# Shaping a nanobody against dihydrofolate reductase

Dihydrofolate reductase is the enzyme that reduces dihydrofolate to tetrahydrofolate. The site considered here consisted mainly of helices and loops, with aromatic, aliphatic and positively charged side chains close together.

Target sequence: MKKSLPLSLIAALAQNRVIGVDNSMPWHLPGDFKFFKATTLGKPIIMGRKTWDSLGRPLPGRLNIVVSRQTGLVLEGAEVYPSLEAAVARAEEWALEQGASELMLIGGAQLYSQGLEQADRLYLTRVALSPEGDAWFPEFDEQQWKRVSEVPNPPEGDKPAYSFEVWERR

Starting nanobody (VHH): EVQLVESGGGLVQPGGSLTLSCAASGFTFVIDFMAWYRQAPGKKRELVAGVEVDGDTYYMDSVKGRFTISRDNAKNSVYLQMNSLRAEDTAVYYCAAVLGYLGYRDYWGQGTLVTVSS

Predicted structure:
């Protein structure tokens, strides 16, 4: 992939890197909703078909791009592209027109794996749980990545502790 | 115990109005996204309108300008004002509480029937 704007991944993941089970998250963190919206608003967002189905609607104030190989697929409120490369090219075109600072890849597991090698920044919500799951965020080499921010949130009632982290490629 | 209870459905003439209400109980927090879905006989369930915790709204194209969604965060309640109703709006309407943005646990009500007929 060739791009002039940063490609960023944003994800919430458990200690064992689980990001989902049965097409849903095994936790609920109200602060994560706010963090995700604040980080992605005004930017193009790229996702796979399963992630689109899980959202259930287009996210307002952001260009919604879905990667799917399905020919002729039309999704109300989204643009559909056959590959991550095509999606990134479109996202960059839009971002440059709108003055957005980065391209956001929001899931799922297959796209995170495809995009990680080209990614410049990671926005991670680290959840202090280790649930069973069937979807994972890819491992990344912390020698190639520097954590530049961490905002911890202690456990509250029956909610687990979690941290907002920002990582940048060294 | 989580429970979503819809009310306000009924029989109405074309061009008429209805207000649907949904009270969500059993949550100790303000729900991230509350929405109304509908399902007509023989059709797939579809998102009609939704509202985020901060008030941002979504509407399907066919109801824009006719339906208004709102919420009361203190009560975890969501409302759908449906104006200028048409026969094609006939469906069972379901309230949904959706947690999180990227993978969520959904809670659903049992549905309330709206029939638009002369």
């Amino acid at each position: 992939m060739k791009k002039s704007l940063p490609l960023s991944l944003i994800a919430a993941l458990a200690q064992n890197r689980v990001i989902g089970v049965d097409n849903s998250m095994p936790w609920h963190l109200p602060g994560d909703f706010k963090f995700f919206k604040a980080t992605t608003l005004g930017k193009p967002i790229i996702m796979g078909r399963k992630t689109w189905d899980s959202l259930g609607r287009p996210l307002p104030g952001r260009l919604n791009i879905v990667v799917s190989r399905q020919t002729g697929l039309v999704l109300e409120g989204a643009e559909v592209y056959p590959s991550l490369e095509a999606a990134v090219a479109r996202a960059e075109e839009w971002a440059l027109e709108q003055g957005a600072s980065e391209l956001m890849l929001i899931g799922g597991a297959q796209l995170y794996s495809q995009g990680l090698e080209q990614a410049d920044r990671l926005y991670l919500t680290r959840v202090a749980l280790s649930p069973e799951g069937d979807a994972w965020f890819p491992e990344f080499d912390e020698q190639q990545w520097k954590r530049v921010s961490e905002v911890p949130n202690p456990p509250e009632g029956d909610k687990p502790a979690y941290s907002f982290e920002v990582w940048e490629r060294r | 115990e989580v429970q979503l209870v819809e009310s306000g459905g009924g029989l109405v003439q074309p061009g008429g109005s209805l207000t649907l209400s949904c009270a969500a109980s059993g949550f100790t927090f303000v729900i991230d996204f509350m929405a109304w879905y509908r399902q007509a006989p023989g059709k797939k369930r579809e998102l009609v309108a939704g509202v985020e915790v901060d008030g941002d709204t979504y509407y399907m194209d066919s109801v824009k300008g006719r339906f208004t969604i709102s919420r009361d965060n203190a009560k975890n309640s969501v409302y759908l004002q449906m104006n200028s109703l048409r026969a094609e709006d006939t469906a069972v309407y379901y309230c949904a509480a959706v947690l999180g943005y990227l993978g969520y646990r959904d809670y659903w009500g049992q549905g309330t029937l709206v029939t638009v007929s002369s």

All structures and outcomes here came from computation, not measurement. Numbering is sequential along each chain and follows no antibody scheme. Each candidate made substitutions in the running best binder, initially the starting nanobody.

## 1. Tyr101→Leu

In the binder's third binding loop, CDR3, Tyr101 rested against target Phe33, Phe36, Lys37 and Leu59. The takeaway for Tyr101→Leu was that predicted binding deteriorated.

Leucine kept both phenylalanine contacts but traded the others for target Leu55, while binder Phe29 lost target Lys159. Its branched shape may have fitted this hydrophobic patch awkwardly. Tyrosine stayed.

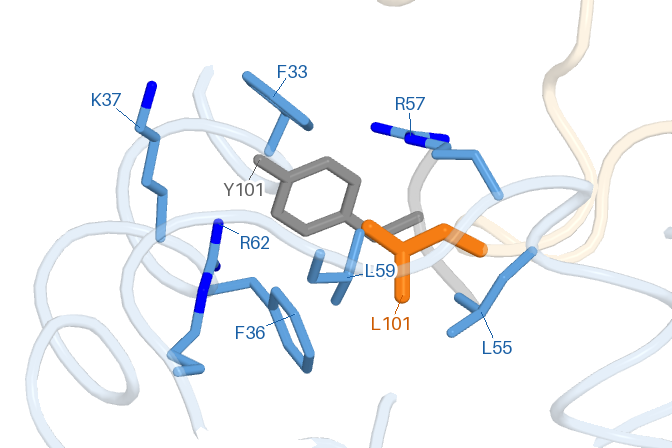
Tyr101→Leu near target Phe33, Phe36 and Leu55, with the old side chain gray, the new one orange and target residues blue. In every panel, a dashed line is a polar contact in that particular model; the description keeps to bonds found in a majority of the models.

## 2. Asp56→Trp

Asp56, in the binder's CDR2, formed a salt bridge with target Lys37. Next to the running best, the Asp56→Trp variant was predicted to bind far worse.

No reliable binding arrangement emerged, and aspartate was retained. Tryptophan probably hurt by removing the negative charge beside the lysine, adding bulk, or both.

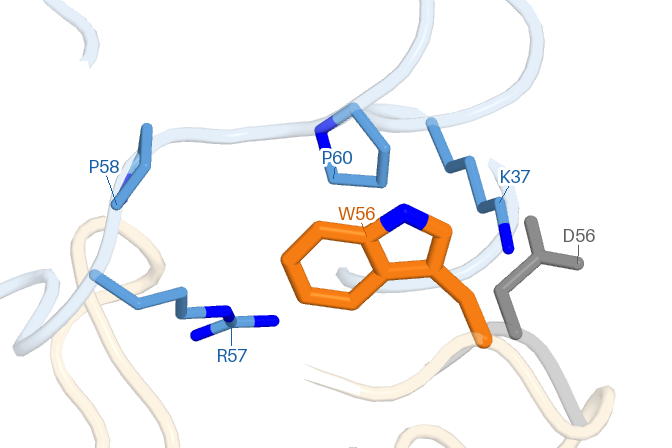
Asp56→Trp with target Lys37, Arg57, Pro58 and Pro60.

## 3. Glu52→Thr + Leu99→Pro

Binder Glu52 (CDR2) touched target Phe33 and formed salt bridges with Lys37 and Arg57, while binder Leu99 (CDR3) lay against target His28. With Glu52→Thr + Leu99→Pro, the complex was expected to form far less readily.

The variant could not be placed with confidence and was dropped. Threonine cannot supply salt bridges and proline restricts the backbone, so either could have been responsible.

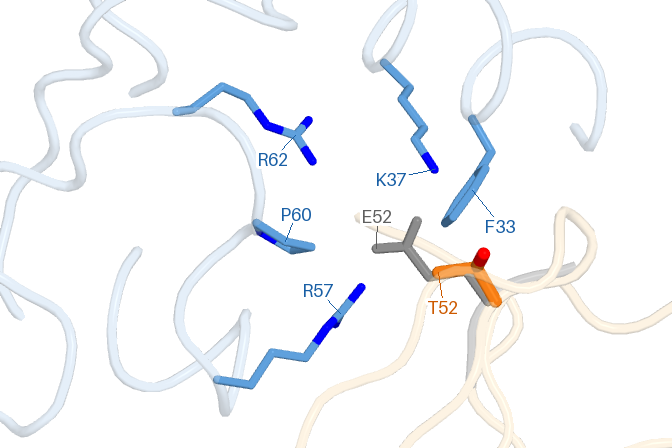
Glu52→Thr overlaid on the earlier design's pose, with target Phe33, Lys37 and Arg57.

## 4. Tyr58→Thr

The binder's CDR2 Tyr58 leaned on target Pro58. For Tyr58→Thr, the upshot was that predicted binding held about steady.

Threonine only grazed target Pro58 and Pro60. Binder Leu102 and Tyr104 picked up target Leu55 and Pro26, respectively, while binder Phe29 lost target Lys159. The ring seemed dispensable, but the running best was unchanged.

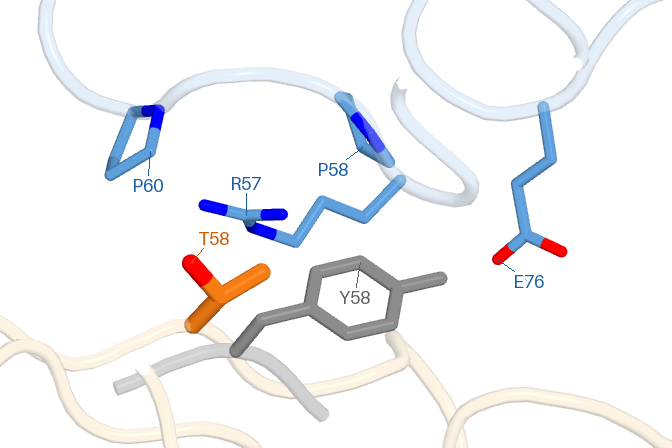
Tyr58→Thr beside target Pro58 and Pro60.

## 5. Phe29→Ser

Phe29, in the binder's CDR1, contacted target His28 and Lys159. The Phe29→Ser variant was modelled to bind about as well as the running best.

Serine merely brushed His28. Binder Tyr101 and Leu102 both gained target Met25, and Leu102 also reached target Leu55, perhaps offsetting the missing ring. The substitution was not kept.

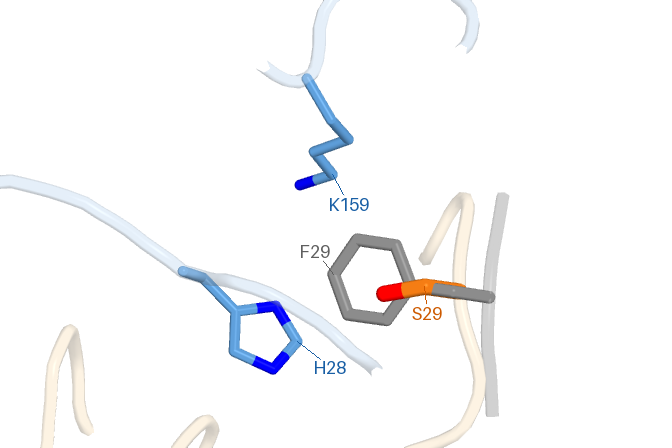
Phe29→Ser with target His28 and Lys159.

## 6. Tyr101→Ala

Binder Tyr101 still spanned target Phe33, Phe36, Lys37 and Leu59. After Tyr101→Ala, the complex was predicted to form more readily, making this the running best.

Alanine's methyl group sufficed to touch both phenylalanines. Neighbouring binder Leu102 gained packing against target Thr51 and Leu55, and its backbone hydrogen-bonded to target Ser54. A small residue probably let the loop settle in a way that neither tyrosine nor leucine allowed.

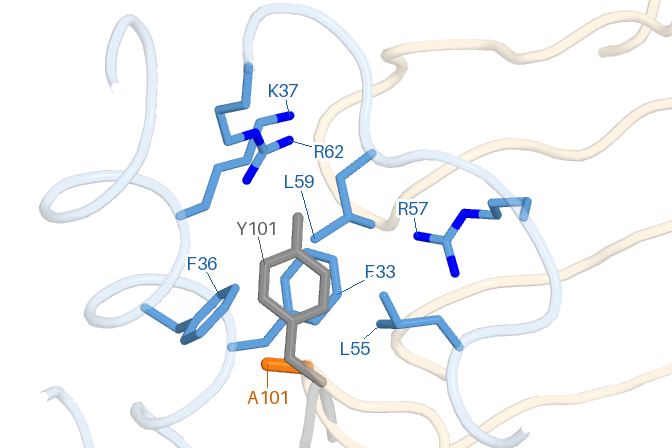
Tyr101→Ala among target Phe33, Phe36, Lys37 and Leu55.

## 7. Phe29→Asp + Arg105→Leu

Binder Phe29 now rested on target His28, and binder Arg105 (CDR3) hydrogen-bonded to the backbone of target Met25. The takeaway for Phe29→Asp + Arg105→Leu was a steep decline in predicted binding.

Aspartate added a hydrogen bond to His28 and a salt bridge to target Lys159, but leucine found no lasting partner. Binder Leu102 and Gly103 also lost their backbone bonds to target Ser54. Loosening CDR3 may have outweighed the gains, although neither substitution was tested alone. Both were discarded.

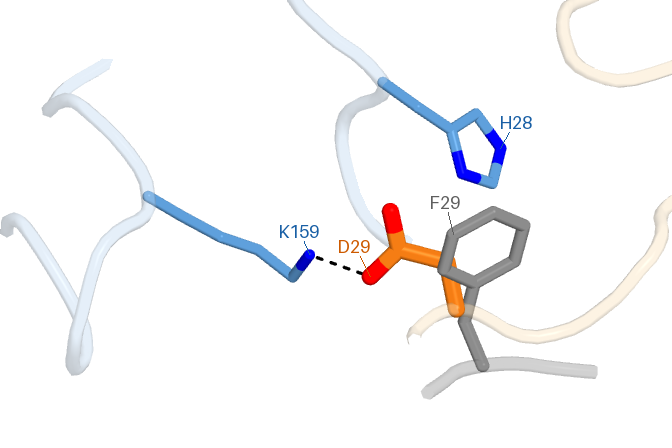
Phe29→Asp beside target His28 and Lys159.

## 8. Glu52→Arg

Binder Glu52 bridged target Lys37 and Arg57 while touching target Phe33. Against the running best, the Glu52→Arg variant was computed to bind far worse.

It gave no trustworthy pose, so glutamate stayed. Placing a positive charge beside two positive target residues probably turned attraction into repulsion.

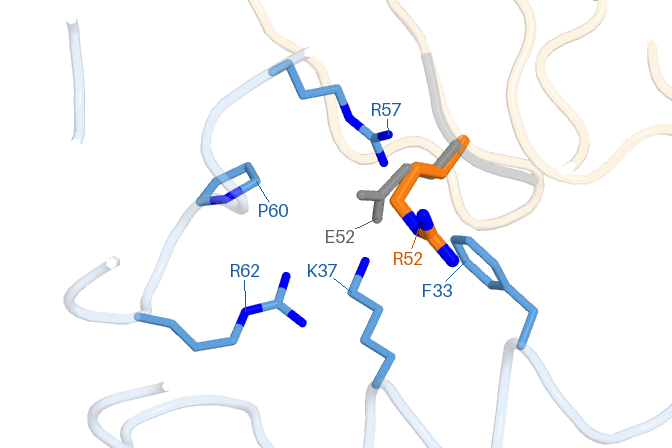
Glu52→Arg overlaid on the earlier design's pose, with target Phe33, Lys37 and Arg57.

## 9. Phe33→Val + Tyr104→Arg

The binder's own Phe33 (CDR1) lay against target Arg57. Binder Tyr104 (CDR3) touched target Ser24, Met25 and His28, with hydrogen bonds to Ser24 and the Trp27 backbone. With Phe33→Val + Tyr104→Arg, the complex was expected to form more readily, and both were carried forward.

Valine kept Arg57 and added target Phe33. Arginine hydrogen-bonded to the target's Asp22 backbone and touched its Asn23, Ser24 and Ser54. In the binder's framework, Tyr37 bonded to the target's Gly56 backbone and Met60 met target Glu76, although CDR3 lost its backbone bonds to Ser54. The binder may have reseated more favorably, but neither substitution could be credited separately.

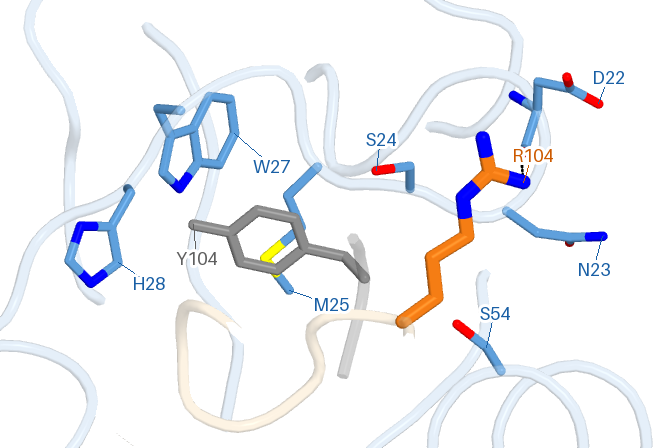
Tyr104→Arg with target Asp22, Asn23, Ser24 and Ser54.

## 10. Phe29→His + Gly100→Trp

Binder Phe29 sat against target His28, while binder Gly100 (CDR3) skimmed target His28 and Phe33. The verdict on Phe29→His + Gly100→Trp was that modelled binding deteriorated sharply.

The binder's placement was uncertain, and the pair was dropped. Since position 29 had tolerated serine, crowding by tryptophan seemed the likelier cause, though histidine could not be excluded.

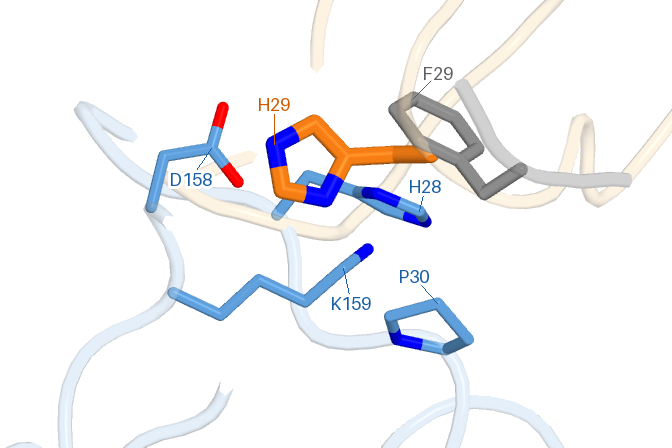
Phe29→His overlaid on the earlier design's pose, near target His28 and Lys159.

## 11. Leu99→Ser + Arg104→Tyr

Binder Leu99 contacted target His28, and binder Arg104 engaged target Asp22, Asn23, Ser24 and Ser54. Next to the running best, the Leu99→Ser + Arg104→Tyr variant was predicted to bind far worse.

Serine still touched His28, but tyrosine kept only Asn23. Binder Asp32 lost its hydrogen bond to His28, and binder Arg105 lost target Gly56. Either substitution might have weakened the hold on the target's loops, and neither was kept.

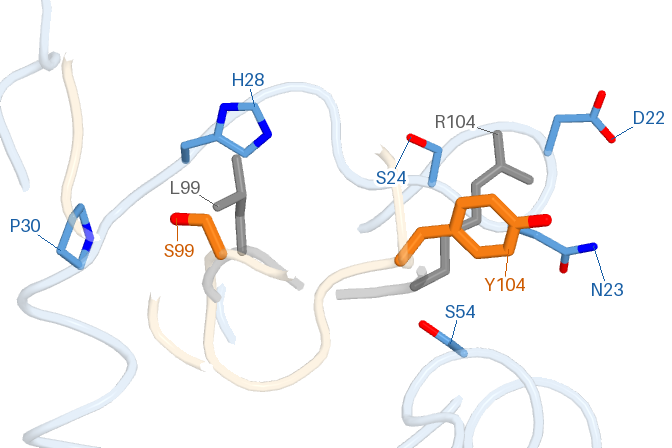
Leu99→Ser + Arg104→Tyr with target Asp22, Asn23, Ser24 and His28.

## 12. Gly100→Pro

Binder Gly100 made only glancing contact with target His28 and Phe33. After Gly100→Pro, the complex was expected to form much less readily.

No dependable pose remained, and glycine stayed. Glycine permits backbone angles that proline's ring forbids, so this position probably mattered for loop shape or clearance despite touching so little.

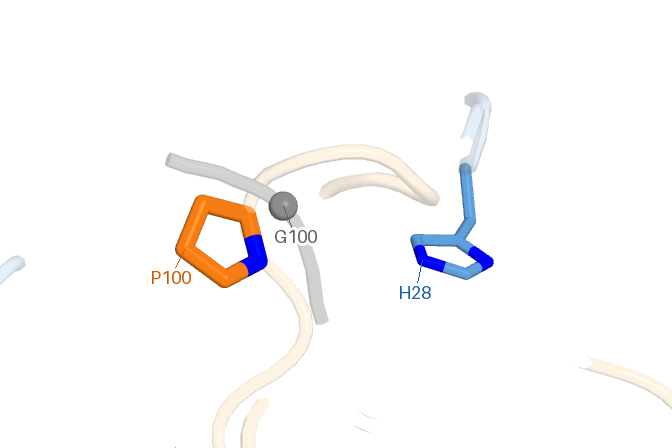
Gly100→Pro overlaid on the earlier design's pose, beside target His28.

## 13. Val33→Trp + Ala101→Leu

Binder Val33 touched target Phe33 and Arg57, and binder Ala101 touched target Phe33 and Phe36. For Val33→Trp + Ala101→Leu, the takeaway was a large loss of predicted binding.

Tryptophan kept only Arg57, while leucine added target Leu55. CDR3 gained hydrogen bonds to the target backbone, but the framework lost contacts with target Gly56 and Glu76. The combined bulk may have tilted the framework away. The smaller residues stayed.

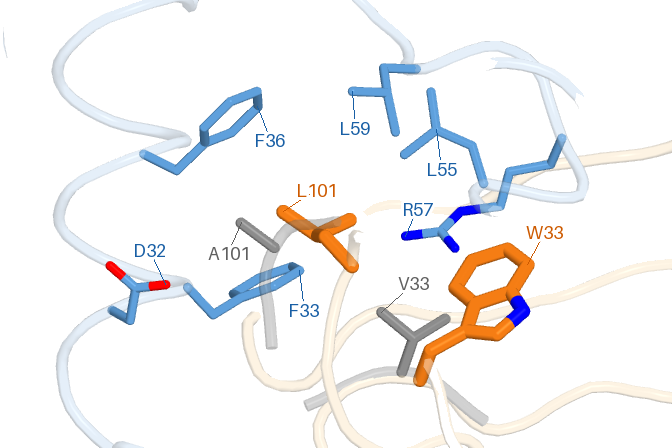
Val33→Trp + Ala101→Leu with target Phe33, Phe36, Leu55 and Arg57.

## 14. Val33→Ala + Arg104→Tyr

Binder Val33 again began against target Phe33 and Arg57, with binder Arg104 bonded to the target's Asp22 backbone. Compared with the running best, the Val33→Ala + Arg104→Tyr variant was computed to bind far worse.

Alanine scarcely reached Arg57. Tyrosine lay against target Asn23, Ser24 and Met25 without the Asp22 bond. Thinner packing, the missing bond or both could explain the decline, and the pair was discarded.

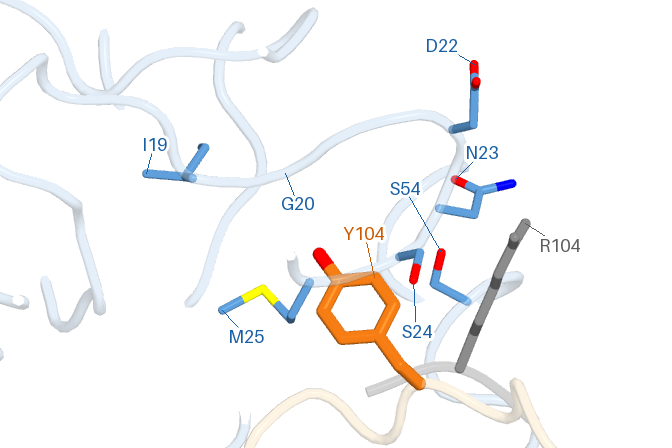
Arg104→Tyr near target Asp22, Asn23, Ser24 and Met25.

## 15. Asp106→Arg

Asp106, in the binder's CDR3, only brushed target Ser24. With Asp106→Arg, the complex was predicted to form more readily, and the substitution was kept.

Arginine hydrogen-bonded to the backbone of target Ser54 and Leu55. Binder Leu102 bonded to both through its own backbone and regained target Thr51, while CDR3 gave up some other contacts. Arginine's long reach and hydrogen-bond donors probably suited backbone carbonyls, to which a charged aspartate cannot donate.

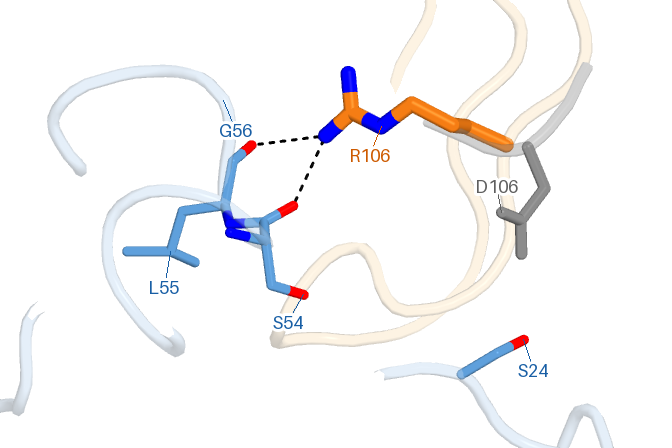
Asp106→Arg with target Ser24, Ser54, Leu55 and Gly56.

## What this target wants from a binder

Candidate 15 was the overall best, with far better predicted binding than the start. It carried Phe33→Val + Tyr101→Ala + Tyr104→Arg + Asp106→Arg, and its interface was modelled with confidence.

Final sequence: EVQLVESGGGLVQPGGSLTLSCAASGFTFVIDVMAWYRQAPGKKRELVAGVEVDGDTYYMDSVKGRFTISRDNAKNSVYLQMNSLRAEDTAVYYCAAVLGALGRRRYWGQGTLVTVSS

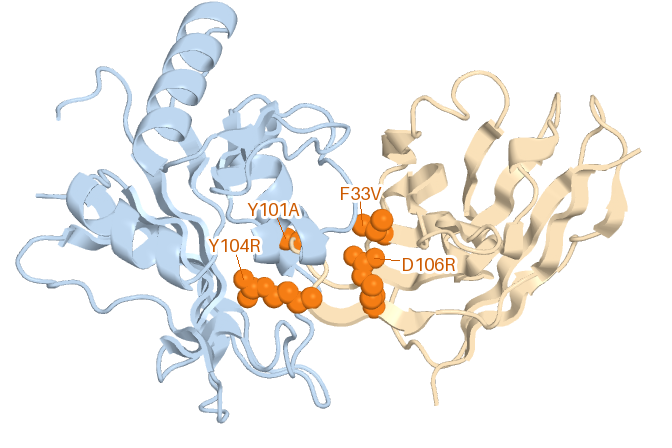
The whole final complex, with the target pale blue, the binder pale orange and side chains that differ from the start as orange spheres.

The predictions favored an acidic CDR2, with binder Glu52, Asp54 and Asp56 facing target Lys37, and Glu52 also pairing with target Arg57. At the hydrophobic patch around target Phe36, they favored a small alanine at binder position 101 beside Leu102. Binder Phe29, Asp32 and Leu99 gathered around target His28, although the ring at 29, like that at 58, appeared replaceable.

Along the target's exposed backbone, the predictions favored long hydrogen-bond donors: arginine at binder position 106 and probably at 104. Arg104 and the medium-sized Val33 were supported only by paired substitutions.

They argued against removing or reversing the CDR2 charges tested, putting proline or probably bulk in place of Gly100, and enlarging binder positions 33 and 101 together. New contacts alone did not ensure better predicted binding when existing CDR3 or framework anchors were lost.